Nanobody design against a histidine triad protein

A tryptophan on a beta strand, with a helix alongside, marks the site this nanobody addresses on a histidine triad (HIT) family protein. Structures and outcomes alike come from computational predictions of the complex, and nothing is measured.

Target: MFARADCVFCAIEAGDAPAKIVARWLDAIAFTPLNPVTPGHTLVIPRVHVPDAVTDPAVTAATMHRAAGFAHEAFDHCNLITSVGEPATQTVFHLHIHVVPRTAGDGLLLPWTPQHAARYLTQD

Starting nanobody: QVQLVESGGGLVQAGGSLRLSCAASGFTSNYYDIYWYRQAPGKEREWVAAISTDGSRTEYADSVKGRFTISRDNAKNTVYLQMNSLKPEDTAVYYCYVSLLREYWGQGTQVTVSA

Co-folded model of the target and the binder:
């Protein structure tokens, strides 16, 4: 089963929903998300429908290969991020890898980024 | 800057063979899939064949399966389309195409197959 009628990413892959496509491979596509967090923020998805990065690791490996190749060509610095499940903020259950370009001081937080600036004030 | 340059087109009689080349330059790596398209006079451009980054996966339009073979030499950044058993219906301008950051088209190479 390669596509689902209720999946917005399957619709984008099929050309049935609009998206700005920025790369095409035989097994994957890359497009701009609706609300990019940085200039150049890109989603890379397999053309086949799998819900997340842990359901079919062979598909995940191929998709990450494409994401890494895209990032190699496009950006000097970036994060490659995929989330599994709603607690990890996944809202579309078609595997996607965020390619998030980074620059110094851009303010984007990661799990290990200090996120409680008031703690520094109490610590002196 | 990225460029795609096709070569190897020409005039051939039906049943004959040609080998097209697509030389890619300006990418920092070989991490791209290459597609061949063709456009006959008065018709829309149509997909013909494609090859993955490492050459491990190839796909063909039904109209060319068994007659055309796509291959890739990443040391030379070149993709080849071997066209055998050519038919007058294969007459077209052949373009190579890459979609990575933006769309890249070559200038095209003319293939003419006479009866």
């Amino acid at each position: 089963m390669f596509a689902r009628a209720d999946c917005v990413f399957c619709a984008i892959e099929a050309g049935d929903a609009p998206a700005k496509i920025v790369a095409r491979w035989l097994d994957a596509i890359a497009f701009t998300p609706l609300n990019p967090v940085t200039p150049g923020h890109t989603l890379v998805i397999p053309r086949v429908h799998v819900p997340d990065a842990v359901t079919d690791p062979a598909v995940t490996a191929a998709t990450m290969h494409r994401a890494a190749g895209f990032a190699h060509e496009a950006f000097d610095h970036c994060n490659l991020i995929t989330s599994v499940g709603e607690p990890a903020t996944q809202t579309v259950f078609h595997l996607h890898i965020h390619v998030v370009p980074r620059t110094a001081g851009d303010g984007l937080l990661l799990p290990w980024t200090p996120q409680h600036a008031a703690r520094y004030l109490t610590q002196d | 800057q990225v460029q795609l340059v096709e070569s190897g087109g020409g005039l051939v009689q039906a049943g004959g063979s040609l080998r097209l080349s697509c030389a890619a330059s300006g990418f920092t790596s070989n991490y791209y899939d290459i597609y061949w398209y063709r456009q006959a006079p008065g018709k829309e451009r149509e997909w013909v064949a494609a090859i993955s980054t490492d050459g491990s996966r190839t796909e063909y339009a039904d109209s060319v399966k068994g007659r055309f073979t796509i291959s890739r030499d990443n040391a030379k950044n070149t993709v080849y389309l071997q066209m055998n058993s050519l038919k007058p219906e294969d007459t077209a301008v052949y373009y190579c195409y890459v979609s990575l950051l933006r769309e890249y088209w070559g200038q095209g190479t003319q293939v003419t197959v006479s009866a």

Numbering is sequential along each chain, not an antibody scheme. Initially, the binder's Ser99 and Leu101 in CDR3 pair backbone to backbone with target Arg24 and Val22. CDR1 reaches from target Trp25 to the helix carrying Glu73, and CDR2 covers target Leu26. Each step makes replacements in the baseline, the best design so far.

Step 1. p.Asp33Glu + p.Tyr97Phe gives a large predicted loss. Glu33 keeps the aspartate's contact with target Trp25 and its hydrogen bond to the Leu26 backbone, but brings negative charge close to target Asp27. Phe97 rests against target Arg24, which the tyrosine only grazed. Repulsion is a plausible cause, though the replacements are not tested separately.

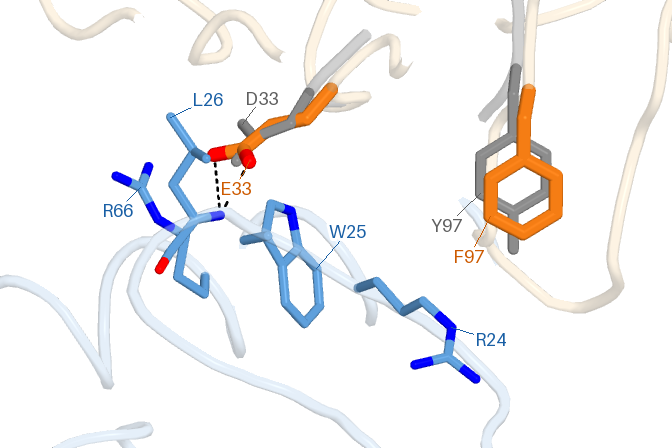
p.Asp33Glu + p.Tyr97Phe near Arg24, Trp25, Leu26 and Arg66, with old side chains gray, new ones orange and target residues blue. The close-ups each come from a single predicted structure, whose polar contacts are dashed; the text goes by what most predictions agree on, which may be fewer bonds.

Step 2. p.Ser29Gly + p.Leu100Phe is predicted to boost binding. In CDR3, Phe100 retains the leucine's contacts with target Phe70 and Glu73 and also reaches Trp25, suggesting that a ring suits this aromatic patch. Position 29 remains marginal, while binder Tyr31 gains a backbone hydrogen bond to Trp25. Credit cannot be divided, and both replacements enter the baseline.

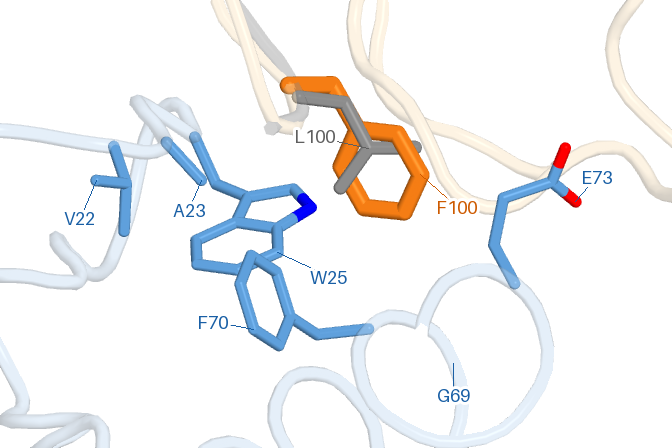
p.Leu100Phe among target Trp25, Gly69, Phe70 and Glu73.

Step 3. With p.Asp33Asn + p.Tyr97Val, the nanobody is much less likely to bind, by the model. No reliable placement emerges, so new contacts cannot be read. Asparagine removes the charge beside target Trp25 and Leu26, and valine removes a framework-adjacent ring near Arg24. Either could matter.

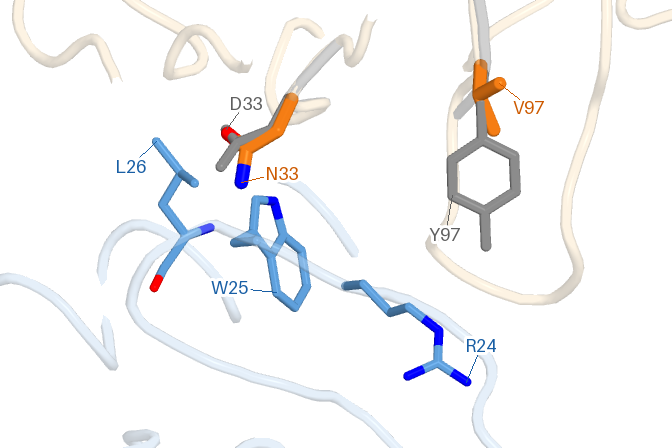
p.Asp33Asn + p.Tyr97Val laid onto the earlier design's pose, beside target Arg24, Trp25 and Leu26.

Step 4. p.Phe100Arg is computed to be strongly unfavorable. The model again cannot settle on a binding mode, and this time a single replacement is responsible. A flexible, charged side chain probably cannot substitute for the ring between target Trp25 and Phe70, even with acidic Glu73 nearby.

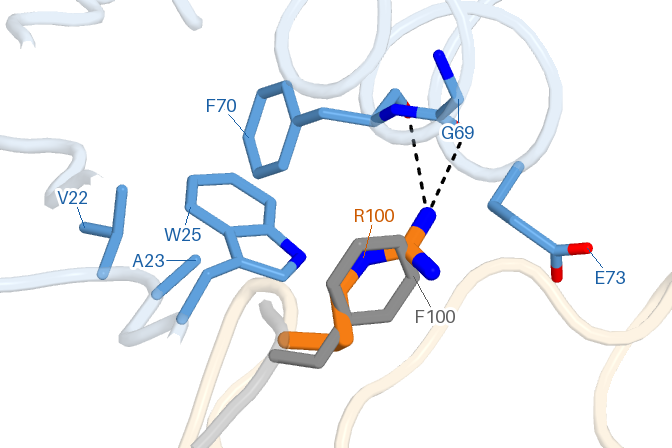
p.Phe100Arg with target Trp25, Phe70 and Glu73.

Step 5. p.Leu101Asn + p.Arg102Leu leaves predicted binding essentially unchanged. Asn101 gives up the leucine's contacts with target Phe70, Glu73 and Ala74 but preserves the backbone hydrogen bond to Val22. Position 102 only brushes Val22 in either form. The main chain at 101 may therefore matter more than its side chain. The baseline stands.

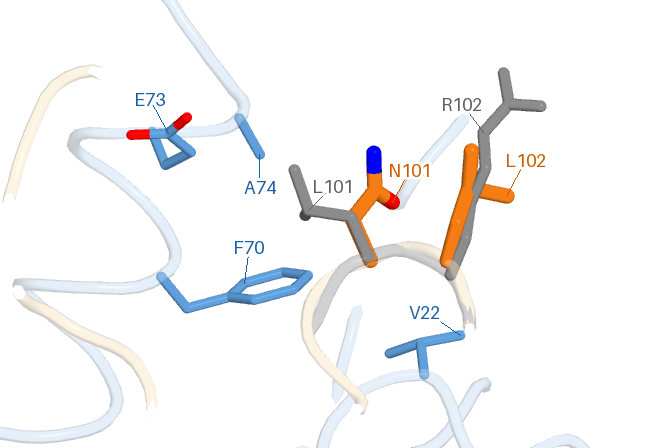
p.Leu101Asn + p.Arg102Leu near target Val22, Phe70, Glu73 and Ala74.

Step 6. p.Thr53Asp yields a predicted gain. The CDR2 threonine hydrogen-bonded to target Arg66, whereas aspartate forms a salt bridge with it and a hydrogen bond to His65. A carboxylate complements this basic part of the helix, apparently outweighing a lost hydrogen bond from binder Thr28 to Glu73. Asp53 is carried forward.

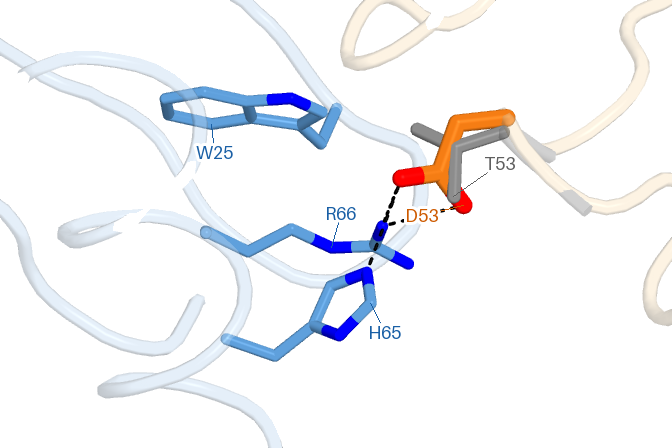
p.Thr53Asp with target Trp25, His65 and Arg66.

Step 7. Under p.Tyr31Glu + p.Ser99Lys, the modelled interface deteriorates. Glu31 trades the tyrosine's packing against target His72 for a hydrogen bond and puts like charge near Glu73. Lys99 keeps the strand pairing and extends to target Ile21 and Val22, but binder Tyr35 loses its hold on Arg24. Repulsion and the disturbance of Tyr35 may both contribute.

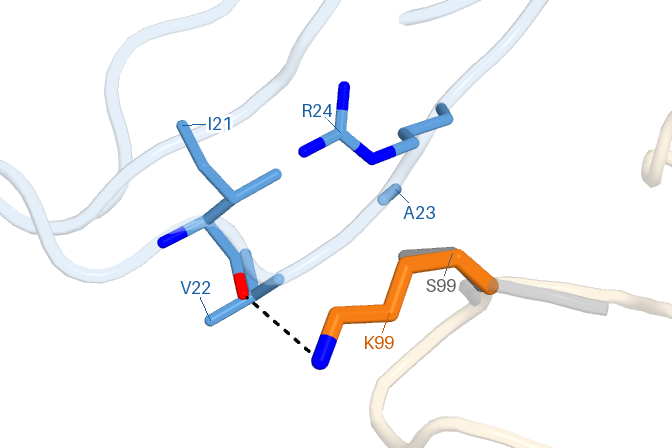
p.Ser99Lys along target Ile21, Val22, Ala23 and Arg24.

Step 8. p.Gly26Asp + p.Asp33Gly is predicted to diminish binding sharply. The complex is too uncertain to assign contacts. Glycine at 33 deletes the side chain that met target Trp25 and the Leu26 backbone, while the new aspartate occupies a CDR1 position bordering acidic Glu73. Both are chemically plausible liabilities.

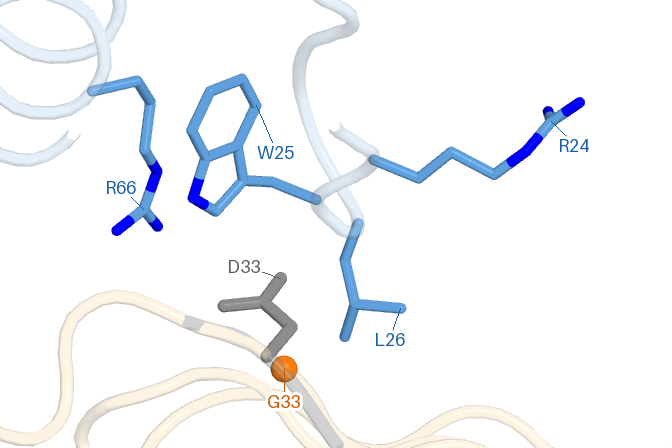
p.Asp33Gly with target Arg24, Trp25, Leu26 and Arg66.

Step 9. p.Phe100Trp produces a large predicted loss. Tryptophan touches the same target residues as phenylalanine does in the current baseline: Trp25, Gly69, Phe70 and Glu73. However, binder Phe27, Gly29 and Leu101 all lose contacts with Glu73. The bulkier ring may displace its neighbors, a cost that new bonds elsewhere, including a salt bridge from binder Arg57 to target Asp27, do not repay.

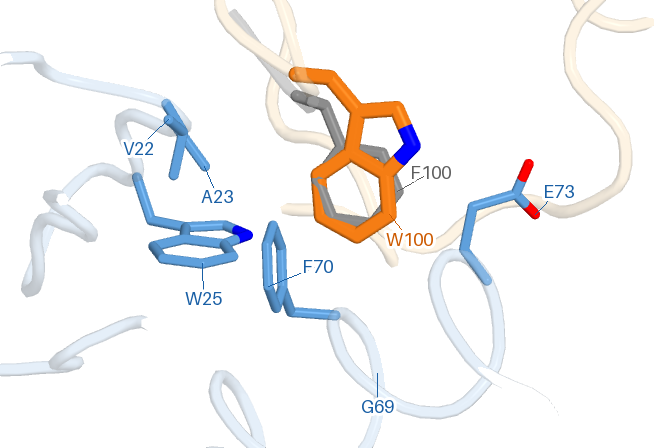
p.Phe100Trp among target Trp25, Gly69, Phe70 and Glu73.

Step 10. p.Gly29Gln + p.Ser99Val is computed to be unfavorable. Gln29 lacks the backbone hydrogen bond that Gly29 now makes to target Glu73. Val99 adds contact with target Ile21 and Val22, yet binder Tyr35 loses its bond to the Arg24 backbone, and Phe27 and Phe100 each slip from part of the helix. These scattered losses cannot be pinned on one replacement.

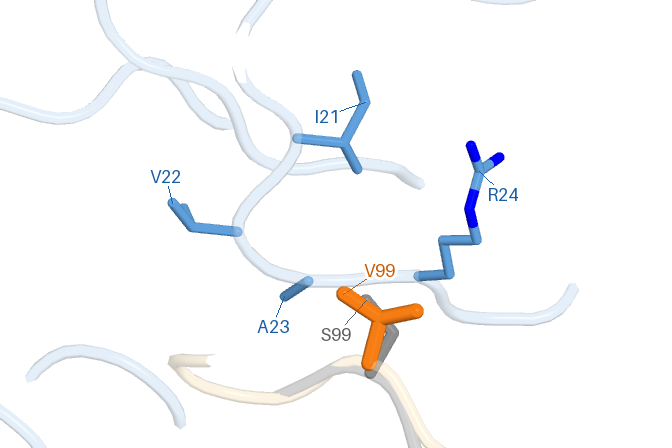
p.Ser99Val along target Ile21, Val22, Ala23 and Arg24.

Step 11. p.Ser52Met + p.Phe100Tyr makes the design less likely to bind, by the model. Met52 lies against target Leu26 and Asp27, where serine made little contact. Tyr100 keeps the aromatic contacts but hydrogen-bonds to the backbone of target Gly69 instead of packing against it. Burying a hydroxyl could be costly, though the contacts alone do not explain the result.

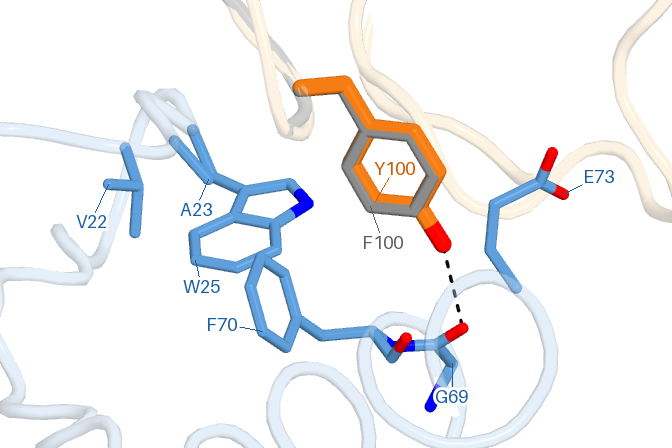
p.Phe100Tyr among target Trp25, Gly69, Phe70 and Glu73.

Step 12. p.Arg57Ser + p.Ser99Phe is computed to be about neutral. Ser57 largely abandons the arginine's contact with target Leu26. Phe99 preserves the backbone pairing with Arg24 and exchanges Ala23 for Ile21 and Val22, while binder Tyr35 shifts its hydrogen bond from Arg24 to Trp25. A large side chain can thus fit at 99, but this pair is not adopted.

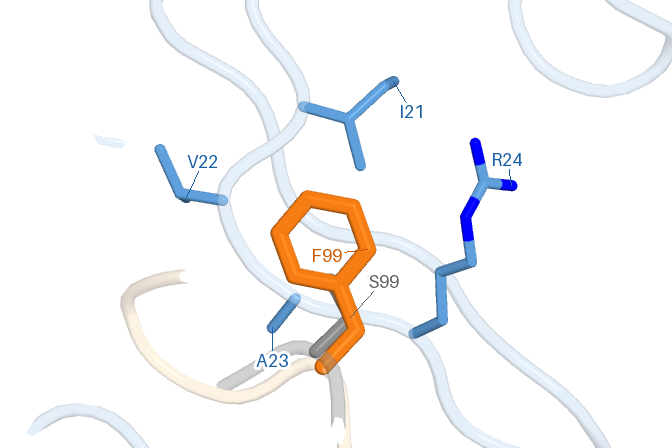
p.Ser99Phe along target Ile21, Val22, Ala23 and Arg24.

Step 13. With p.Arg57Asn + p.Leu101Pro, the modelled interface deteriorates severely. Proline has no amide hydrogen, and the backbone bond to target Val22 disappears along with contact to Phe70 and Ala74. Several CDR1 contacts with Glu73 also go, and Asn57 only skims Leu26. Because steps 5 and 12 tolerate similar side-chain losses, the broken strand pairing is the likelier cause.

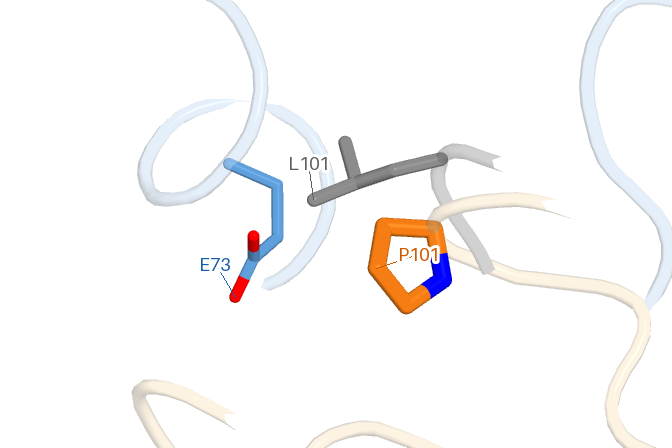
p.Leu101Pro near target Glu73, with the old binder laid onto the new pose.

Step 14. p.Thr28Lys + p.Asp54Thr is computed to be favorable. Lys28 keeps the backbone hydrogen bond to target Glu73 and now also leans against that residue. Position 54 has no stable contact before or after, while binder Tyr35 gains hydrogen bonds to the Trp25 and Leu26 backbone. Positive charge near Glu73 may help, although no salt bridge appears and neither replacement is isolated. Both join the baseline.

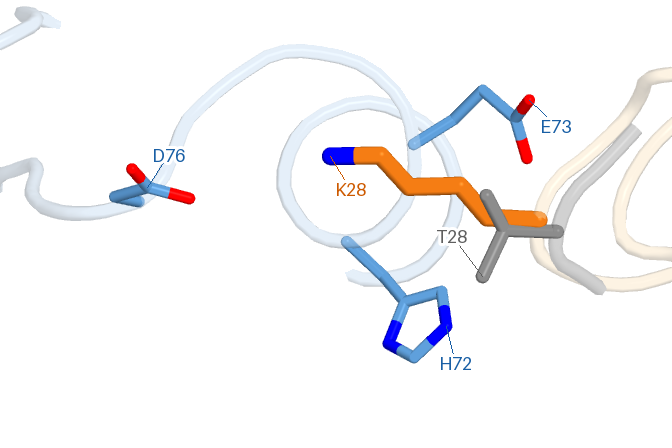
p.Thr28Lys with target His72, Glu73 and Asp76.

Step 15. p.Asp33Gln + p.Ser99Trp is predicted to diminish binding greatly. In this baseline, Asp33 also forms a salt bridge with target Arg66. Glutamine keeps the Leu26 backbone bond but cannot supply that charge pair. Trp99 spreads to target Ile21 and Val22, while binder Tyr35 loses its newly gained bonds. The missing carboxylate is a reasonable suspect, but tryptophan's bulk may share the blame.

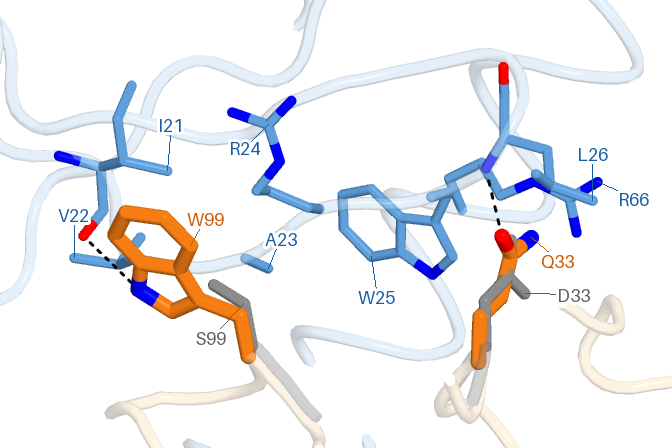
p.Ser99Trp + p.Asp33Gln along target Ile21 to Leu26, with Arg66.

Step 16. p.Gly29Asp brings no appreciable predicted change. Asp29 loses the backbone bond to target Glu73 and sits at the fringe of the interface, while binder Lys28 gains a hydrogen bond to the Glu73 backbone, perhaps compensating. Glycine appears dispensable here, but it stays in the baseline.

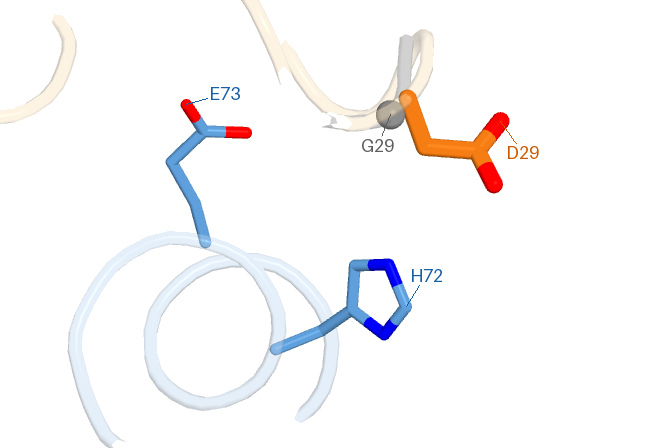
p.Gly29Asp beside target His72 and Glu73.

The best design is the baseline from step 14, carrying p.Thr28Lys + p.Ser29Gly + p.Thr53Asp + p.Asp54Thr + p.Leu100Phe. It is predicted to bind far better than the starting nanobody, with a confidently modelled interface.

Final nanobody: QVQLVESGGGLVQAGGSLRLSCAASGFKGNYYDIYWYRQAPGKEREWVAAISDTGSRTEYADSVKGRFTISRDNAKNTVYLQMNSLKPEDTAVYYCYVSFLREYWGQGTQVTVSA

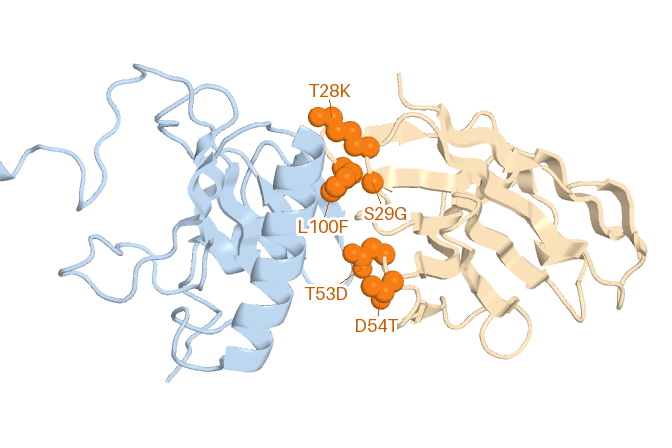
The whole final complex, with the target pale blue, the binder pale orange and side chains that differ from the start as orange spheres.

For this target, the predictions favor phenylalanine at binder position 100, between target Trp25 and Phe70. Arginine and tryptophan fare much worse there, and tyrosine appears only in a losing pair. They also favor aspartates at binder 53 and 33, facing target Arg66. The gain at 53 is isolated, whereas the case for 33 rests on paired replacements, all large predicted losses.

Along the target strand, the predictions favor intact backbone pairing from binder 99 and 101, supported by Tyr35. Serine suffices at 99, where no larger side chain brings a gain, and proline is best avoided at 101. Near target Glu73, the preferred CDR1 has Lys28 and Tyr31, while position 29 allows some variation. Acidic side chains reaching toward target Asp27 or Glu73 warrant caution, as does bulk that adds local contacts while loosening neighboring ones.